# Side-chain swaps in a minibinder against a BrnT family toxin

The target is a bacterial toxin of the BrnT family, or possibly one domain of it. Its site combines a largely hydrophobic patch of β-sheet with polar and charged residues on the surrounding strands, loops and helices.

Target sequence: MGYEWDEESKAGLNFRKHGVRMPEAVPAFDHPNAITIADDESEPNERRFVTLGVGAAGRLLVVVYTWRGENIRIISARLAAPHERKQYGAEL

Starting minibinder, 67 residues: MTEKEKKAVRLVKLFIGILKDEGFTLKQIRNTEKSMNKNLQEKFGEETEFVKEVFKEAFEELLKENQ

Folding the sequences together gives this model.
């Protein structure tokens, strides 16, 4: 299993928009308290996944991705909003 | 409701909000039901029947708000 993203366009746009570099998001997928929700009933080519988990810098992230074969292809990664972080940390 | 049940409701509402913010359509959000219910059962050890109702009620509320 590996990780990929569009380095030429989407990674730069994501950093400018959200302040998150794609490699920071990679540890979120394996974090013990990560929660992943999948669109399991959509067509395979439109199926997306959302992980709420802690990234490499210790920040809670919302990561949207797809599977490309055995690789996770990261579409976007953002910081969890204050209210999302509070719900995750306090209630979950 | 119990504290675990309250936490399950808050988790489902949290994720539905995240999915909306990330541009998921109503159909795509509905299609997350199975995954959401599995997470609730694993995280909270809740009864299967309760977990299924939590998502359905939250999704019905979402539908009413988007009419």
């Amino acid at each position: 299993m590996g990780y990929e993203w569009d380095e030429e366009s989407k990674a730069g746009l994501n950093f400018r928009k959200h302040g998150v570099r794609m490699p920071e998001a990679v540890p979120a997928f394996d974090h013990p308290n990560a929660i992943t929700i999948a669109d399991d009933e959509s067509e395979p080519n439109e199926r997306r996944f959302v992980t709420l988990g802690v990234g490499a810098a210790g920040r809670l992230l919302v990561v949207v991705y797809t599977w490309r074969g055995e690789n996770i292809r990261i579409i976007s990664a953002r910081l969890a909003a204050p209210h999302e972080r509070k719900q995750y940390g306090a209630e979950l | 409701m119990t504290e675990k049940e309250k936490k399950a409701v808050r988790l489902v509402k949290l994720f539905i909000g995240i999915l909306k913010d990330e541009g998921f359509t109503l159909k795509q959000i509905r299609n997350t039901e199975k995954s959401m219910n599995k997470n609730l059962q694993e995280k909270f050890g809740e009864e299967t029947e309760f977990v299924k109702e939590v998502f359905k009620e939250a999704f019905e509320e979402l539908l009413k708000e988007n009419q």

The binder's helix 1 lies across the sheet and reaches target Glu84, Gln87 and Glu91, while helix 2 follows the strand carrying target Ile37. Each design is compared with the parent, the best sequence so far. All structures and changes in binding are computed predictions, with nothing measured.

## E33R

E33R performs on par with the parent in silico. Neither glutamate nor arginine at this helix 2 position keeps in contact with the target, which probably explains why reversing the charge matters little. The parent keeps Glu33.

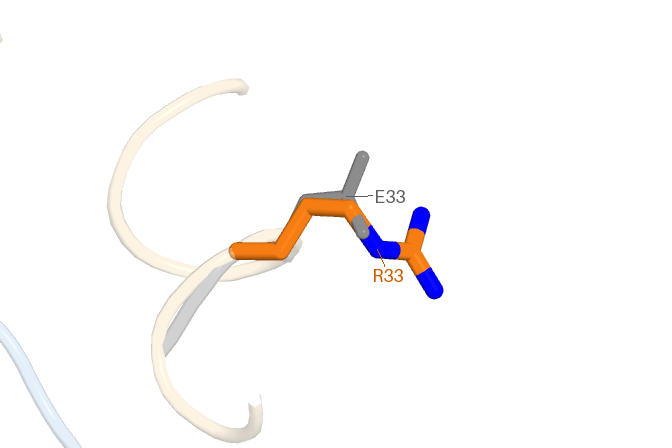
E33R, with the old side chain in gray and the new in orange; target residues, blue in other close-ups, are too distant to appear. Only one of the repeated predictions is pictured each time, with dashes for its possible hydrogen bonds; the text counts only contacts that most of the models share.

## L14F

L14F roughly matches the parent in silico and is not kept. On helix 1, Leu14 rests against target Glu84 and Gln87. Phenylalanine does the same and also reaches target Leu52, but binder Phe15 loses Leu52 and binder Ile18 loses target Val62. The ring seems to redistribute packing with no net benefit.

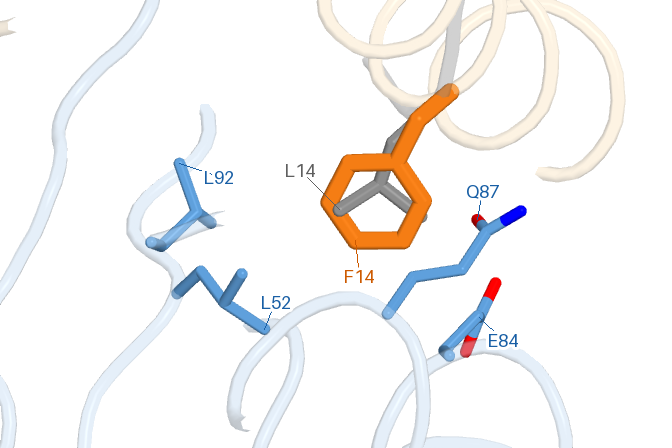
L14F beside target Leu52, Glu84, Gln87 and Leu92.

## I18A

I18A underperforms by a wide margin in silico. Ile18, on helix 1, fits against target Val62 and Glu84; with alanine, the binder can no longer be placed reliably. A methyl group is probably too small to fill this space, and Ile18 stays.

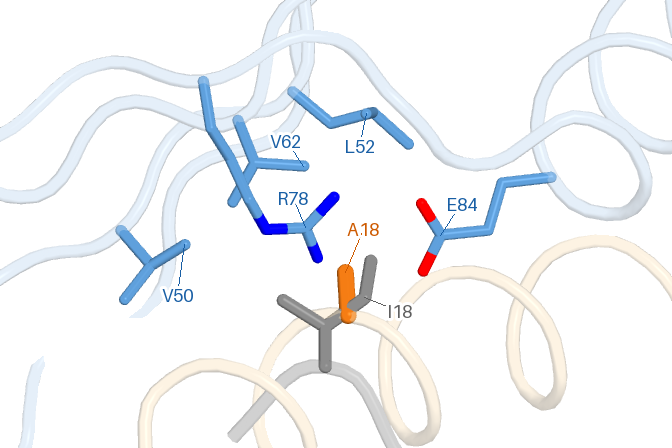
I18A among target Val50, Leu52, Val62, Arg78 and Glu84.

## R10E

With R10E, the design is about level with the parent in silico. Arg10 on helix 1 forms a salt bridge with target Glu91, whereas glutamate hydrogen-bonds to target Gln87. Either the new bond compensates or the salt bridge contributes little. The swap is set aside.

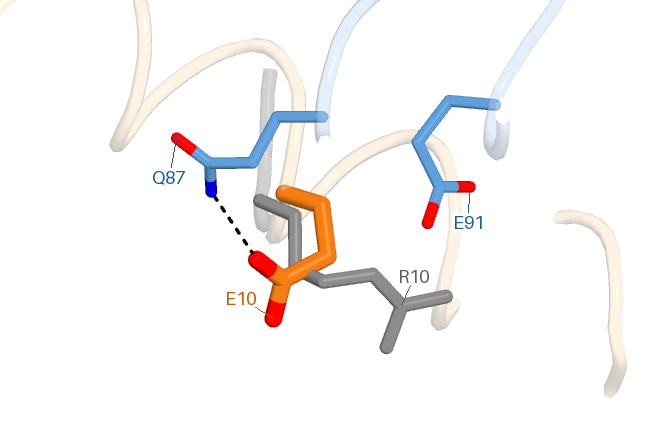
R10E with target Gln87 and Glu91.

## Q28R

Q28R makes no appreciable difference in silico. Gln28 on helix 2 hydrogen-bonds to target Arg48. Arginine instead forms a salt bridge with target Asp39 while lying against the like-charged Arg48, so attraction and repulsion may cancel. Gln28 remains.

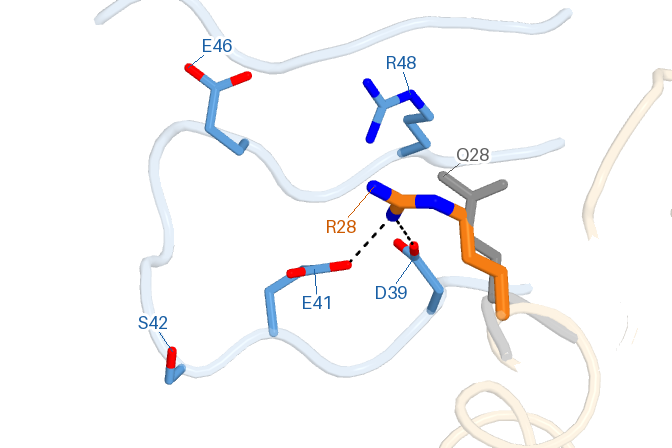
Q28R near target Asp39, Glu41, Ser42, Glu46 and Arg48.

## L14Y

In silico, L14Y severely underperforms the parent and is dropped. Tyrosine keeps leucine's contact with target Glu84 but loses Gln87, and binder Asn31 loses its backbone hydrogen bond with target Asp40. Since phenylalanine is tolerated, the added hydroxyl is the likely problem, perhaps shifting the binder because it is hard to accommodate.

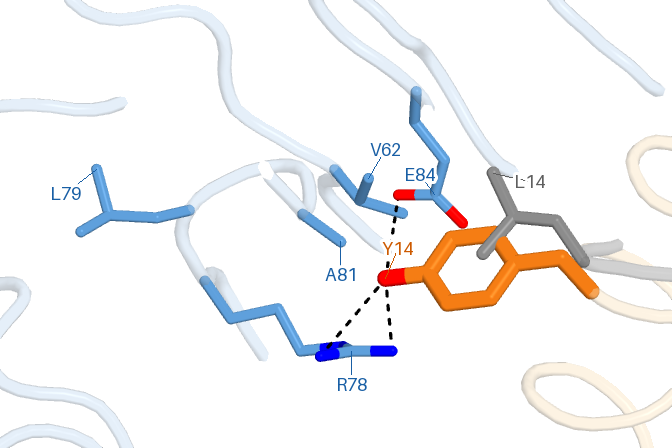
L14Y near target Val62, Arg78 and Glu84, with the old binder overlaid on the new pose.

## T32D

The T32D design underperforms heavily in silico. Thr32 on helix 2 sits against target Ile37, Ala38 and Asp39. Aspartate retains Ile37 and hydrogen-bonds to the Ala38 backbone, but binder Gln28 and Asn31 lose their bonds to target Arg48 and Asp40, respectively. A negative charge probably fits poorly so near this acidic stretch. Thr32 is retained.

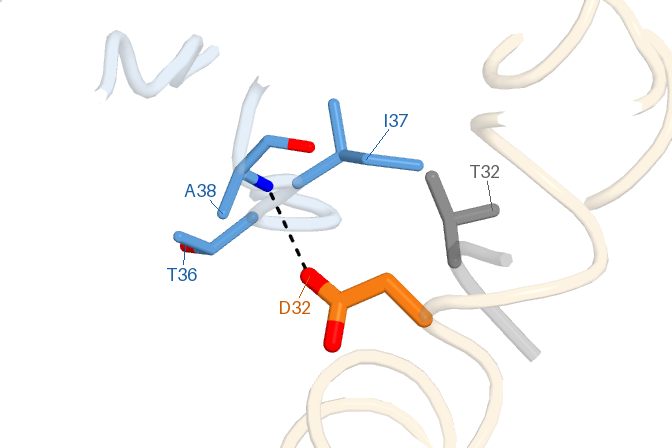
T32D by target Thr36, Ile37 and Ala38, with the old binder superimposed on the new pose.

## L11P

L11P greatly underperforms in silico and is discarded. Leu11 touches target Leu92, while the proline design yields no dependable binding arrangement. Proline lacks the backbone NH needed for helical hydrogen bonding, so it may distort helix 1 as well as remove a hydrophobic contact.

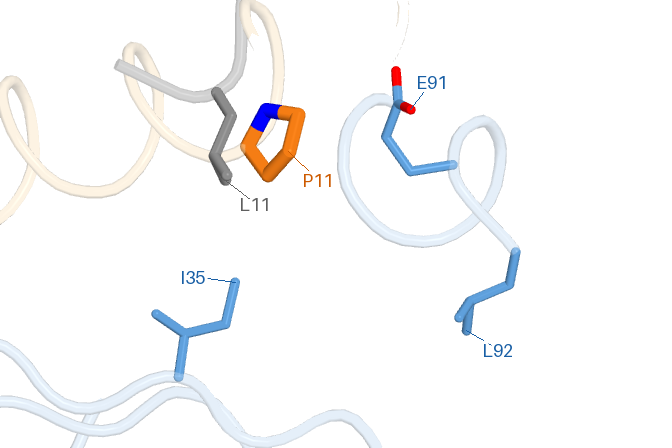
L11P alongside target Ile35, Glu91 and Leu92.

## S35N

S35N underperforms the parent in silico. Ser35 on helix 2 nestles against target Ile37 and Ala38 and hydrogen-bonds to the Ala38 backbone. Asparagine keeps only the packing against Ala38, and binder Asn39 also loses Ile37. This close approach to the strand appears to suit the smaller serine, which stays.

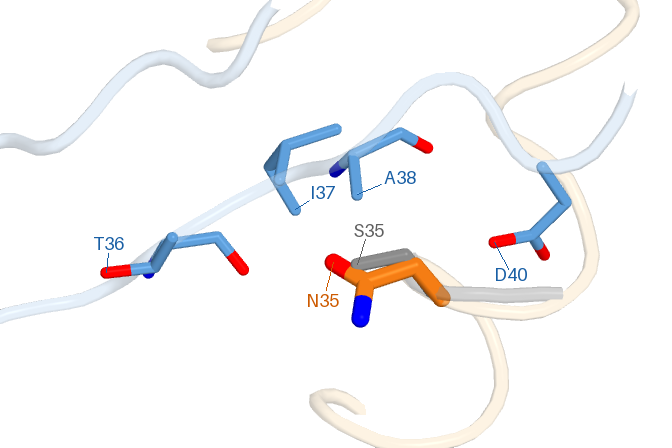
S35N with target Thr36, Ile37, Ala38 and Asp40.

## Q28N

Q28N underperforms sharply in silico and is not adopted. Asparagine preserves glutamine's hydrogen bond to target Arg48 and also bonds to target Asp39, although binder Asn39 loses target Ile37. These contacts do not explain so large a drop.

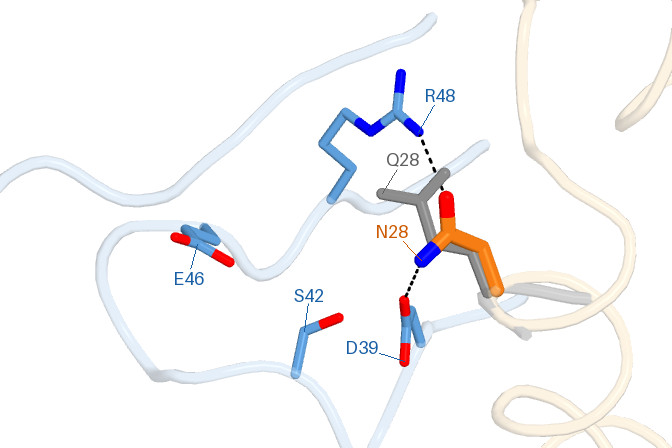
Q28N near target Asp39, Ser42, Glu46 and Arg48.

## R10L

R10L leaves performance essentially unchanged in silico. Leucine still leans on target Glu91 but cannot form arginine's salt bridge, and binder Leu11 picks up target Ile35. The bridge again looks dispensable, though the parent is unchanged.

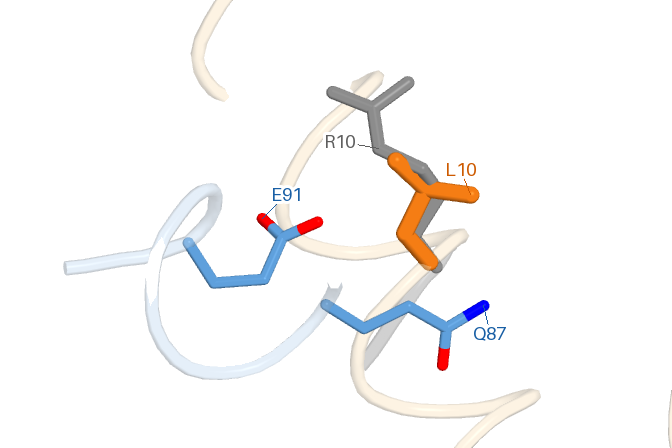
R10L beside target Gln87 and Glu91.

## R10G

The R10G design about equals the parent in silico. Glycine gives up arginine's salt bridge and only grazes target Gln87 and Glu91. Together with the glutamate and leucine results, this suggests that the side chain here adds little to predicted binding. With no gain, Arg10 stays.

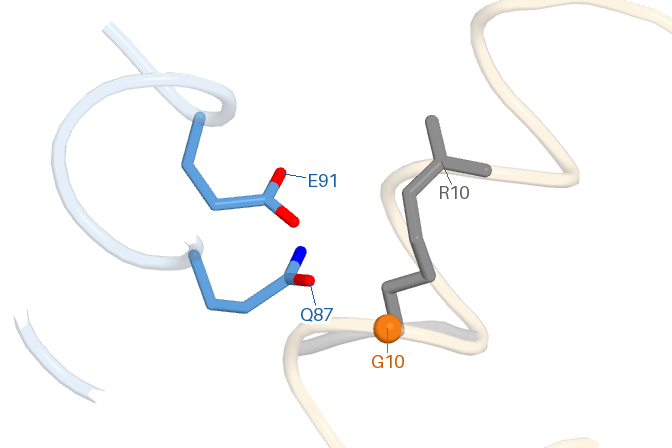
R10G next to target Gln87 and Glu91.

## L19K

L19K underperforms drastically in silico and is rejected. Leu19 on helix 1 meets target Val50, and with lysine the binder's placement becomes uncertain. Burying a charge against the hydrophobic sheet is the likely cost.

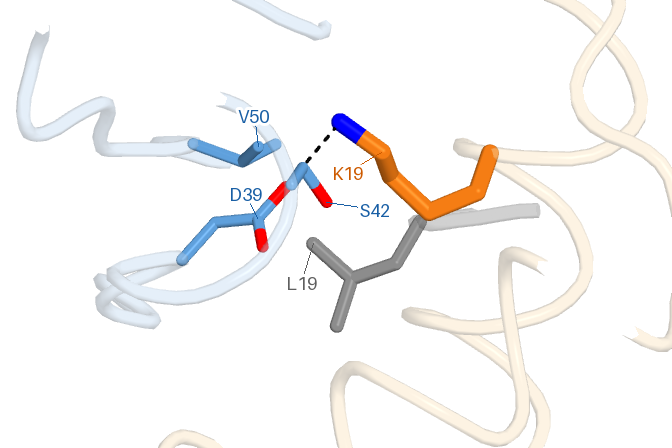
L19K with target Asp39, Ser42 and Val50.

## I18N

In silico, I18N underperforms by a large margin. Isoleucine's packing against target Val62 and Glu84 gives way to a complex that cannot be modelled with confidence. Asparagine is closer in size than alanine but polar, so the position appears to need both bulk and hydrophobicity. Ile18 is kept.

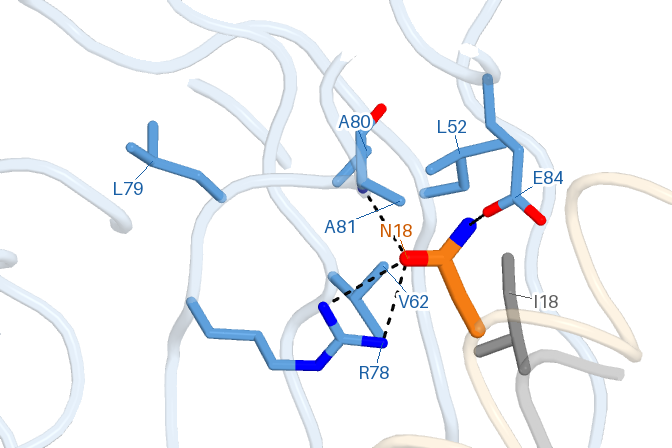
I18N among target Leu52, Val62, Arg78 and Glu84.

## E5Q

E5Q underperforms in silico and is left behind. The swap removes a negative charge near the start of helix 1, but neither residue steadily touches the target, so the contacts offer no explanation.

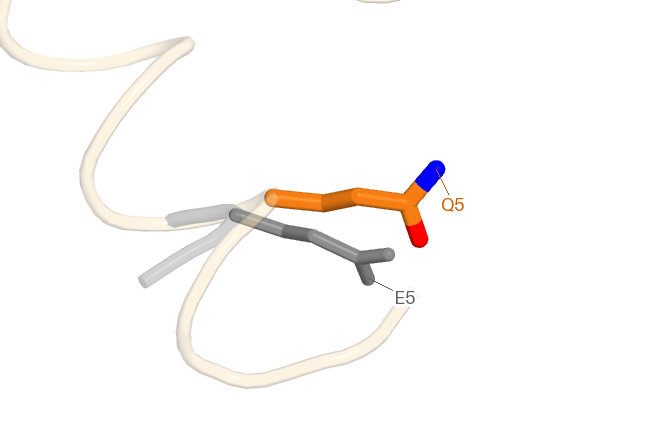
E5Q, with no target residue near enough to draw.

## M36I

M36I outperforms the parent in silico. Both methionine and isoleucine at this helix 2 position contact target Ile37. Elsewhere, binder Leu11, Leu19 and Glu22 gain packing against target Glu91, Ile37 and Arg78, respectively, while contacts with target Leu52, Val62 and Asp40 are lost from binder Phe15, Ile18 and Asn31. The stiffer, branched side chain may seat the helices better, though these mixed changes leave the cause open. This design becomes the parent.

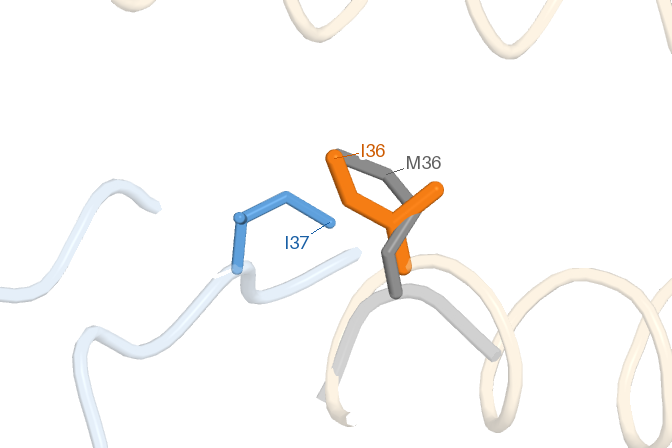
M36I beside target Ile37.

## N39I

With N39I, the design outperforms the M36I parent in silico. In that parent, Asn39 on helix 2 touches target Ile35 and hydrogen-bonds to the backbone of target Thr36. Isoleucine gives up the bond and covers both Ile35 and Ile37. Binder Leu11 and Phe15 also gain target Leu92, while losses include the bond from binder Gln28 to target Arg48. A nonpolar partner for the strand's isoleucines plausibly outweighs those losses. M36I+N39I is carried forward.

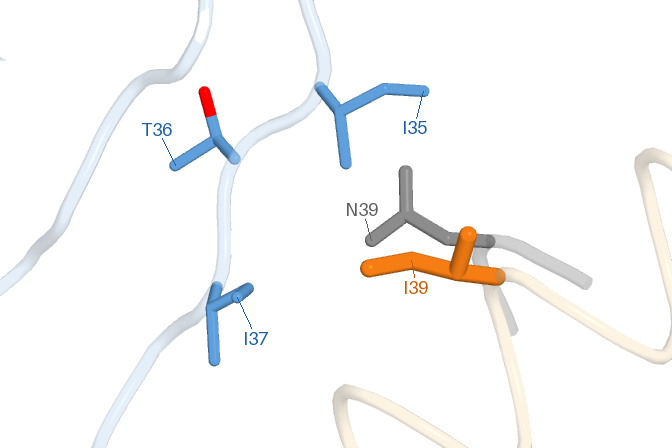
N39I with target Ile35, Thr36 and Ile37.

## I39L

I39L performs much like the parent in silico. Leucine holds on to target Ile35 but not Ile37, suggesting that hydrophobic character matters more here than exact shape. The parent retains Ile39.

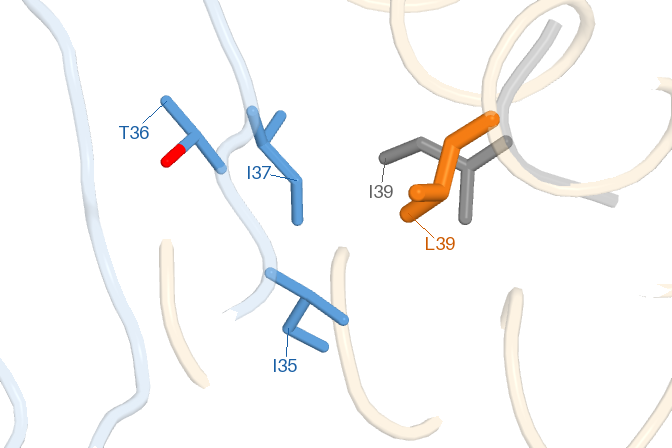
I39L alongside target Ile35, Thr36 and Ile37.

## N31R

The N31R design underperforms in silico. Asn31 on helix 2 hydrogen-bonds to target Asp39 and lies against Asp39 and Glu41. Arginine keeps that packing but bonds to target Ser42 instead, forming no salt bridge despite its acidic neighbours. Binder Ile39 and Lys43 lose target Ile37 and Ile35, respectively, hinting that the longer side chain nudges the helix off the strand. Asn31 stays.

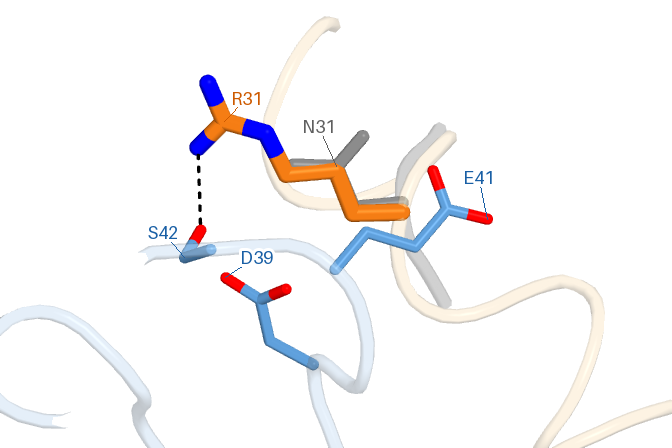
N31R near target Asp39, Glu41 and Ser42.

## The resulting design

The best design is M36I+N39I, which far outperforms the starting minibinder in silico and has a confidently predicted interface.

Final sequence: MTEKEKKAVRLVKLFIGILKDEGFTLKQIRNTEKSINKILQEKFGEETEFVKEVFKEAFEELLKENQ

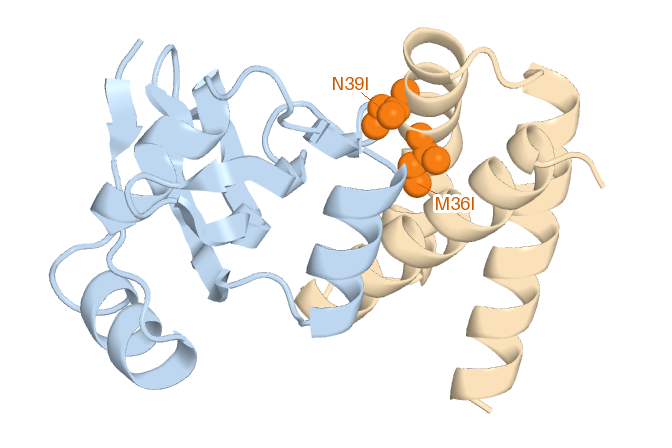
The final complex, with the target in pale blue, the binder in pale orange and the M36I+N39I side chains as orange spheres.

## What this target wants from a binder

The predictions favor hydrophobic coverage of target Ile35 and Ile37, supplied by binder Phe15, Leu19, Ile36 and Ile39. Isoleucine is preferred to methionine at binder position 36, and either isoleucine or leucine serves at 39. On helix 1, they favor Leu11 against target Leu92, leucine or phenylalanine at 14, and a bulky nonpolar residue at 18.

Along target Ala38 to Glu41, the modelled preference is for compact, neutral polar residues: binder Asn31, Thr32 and Ser35. Binder Glu22 pairs with target Arg78, and binder Phe24 covers target Arg48 and Val50, though no swap tests either. Binder positions 10 and 33 tolerate the changes tried, and 28 accepts the longer glutamine or arginine but not asparagine.

The predictions disfavor small or polar residues at binder position 18, lysine at 19, proline at 11, tyrosine at 14, arginine at 31, aspartate at 32, asparagine at 35 and, for unclear reasons, glutamine at 5. Despite the many charges around this site, the computed gains come from nonpolar side chains fitted to its hydrophobic strand.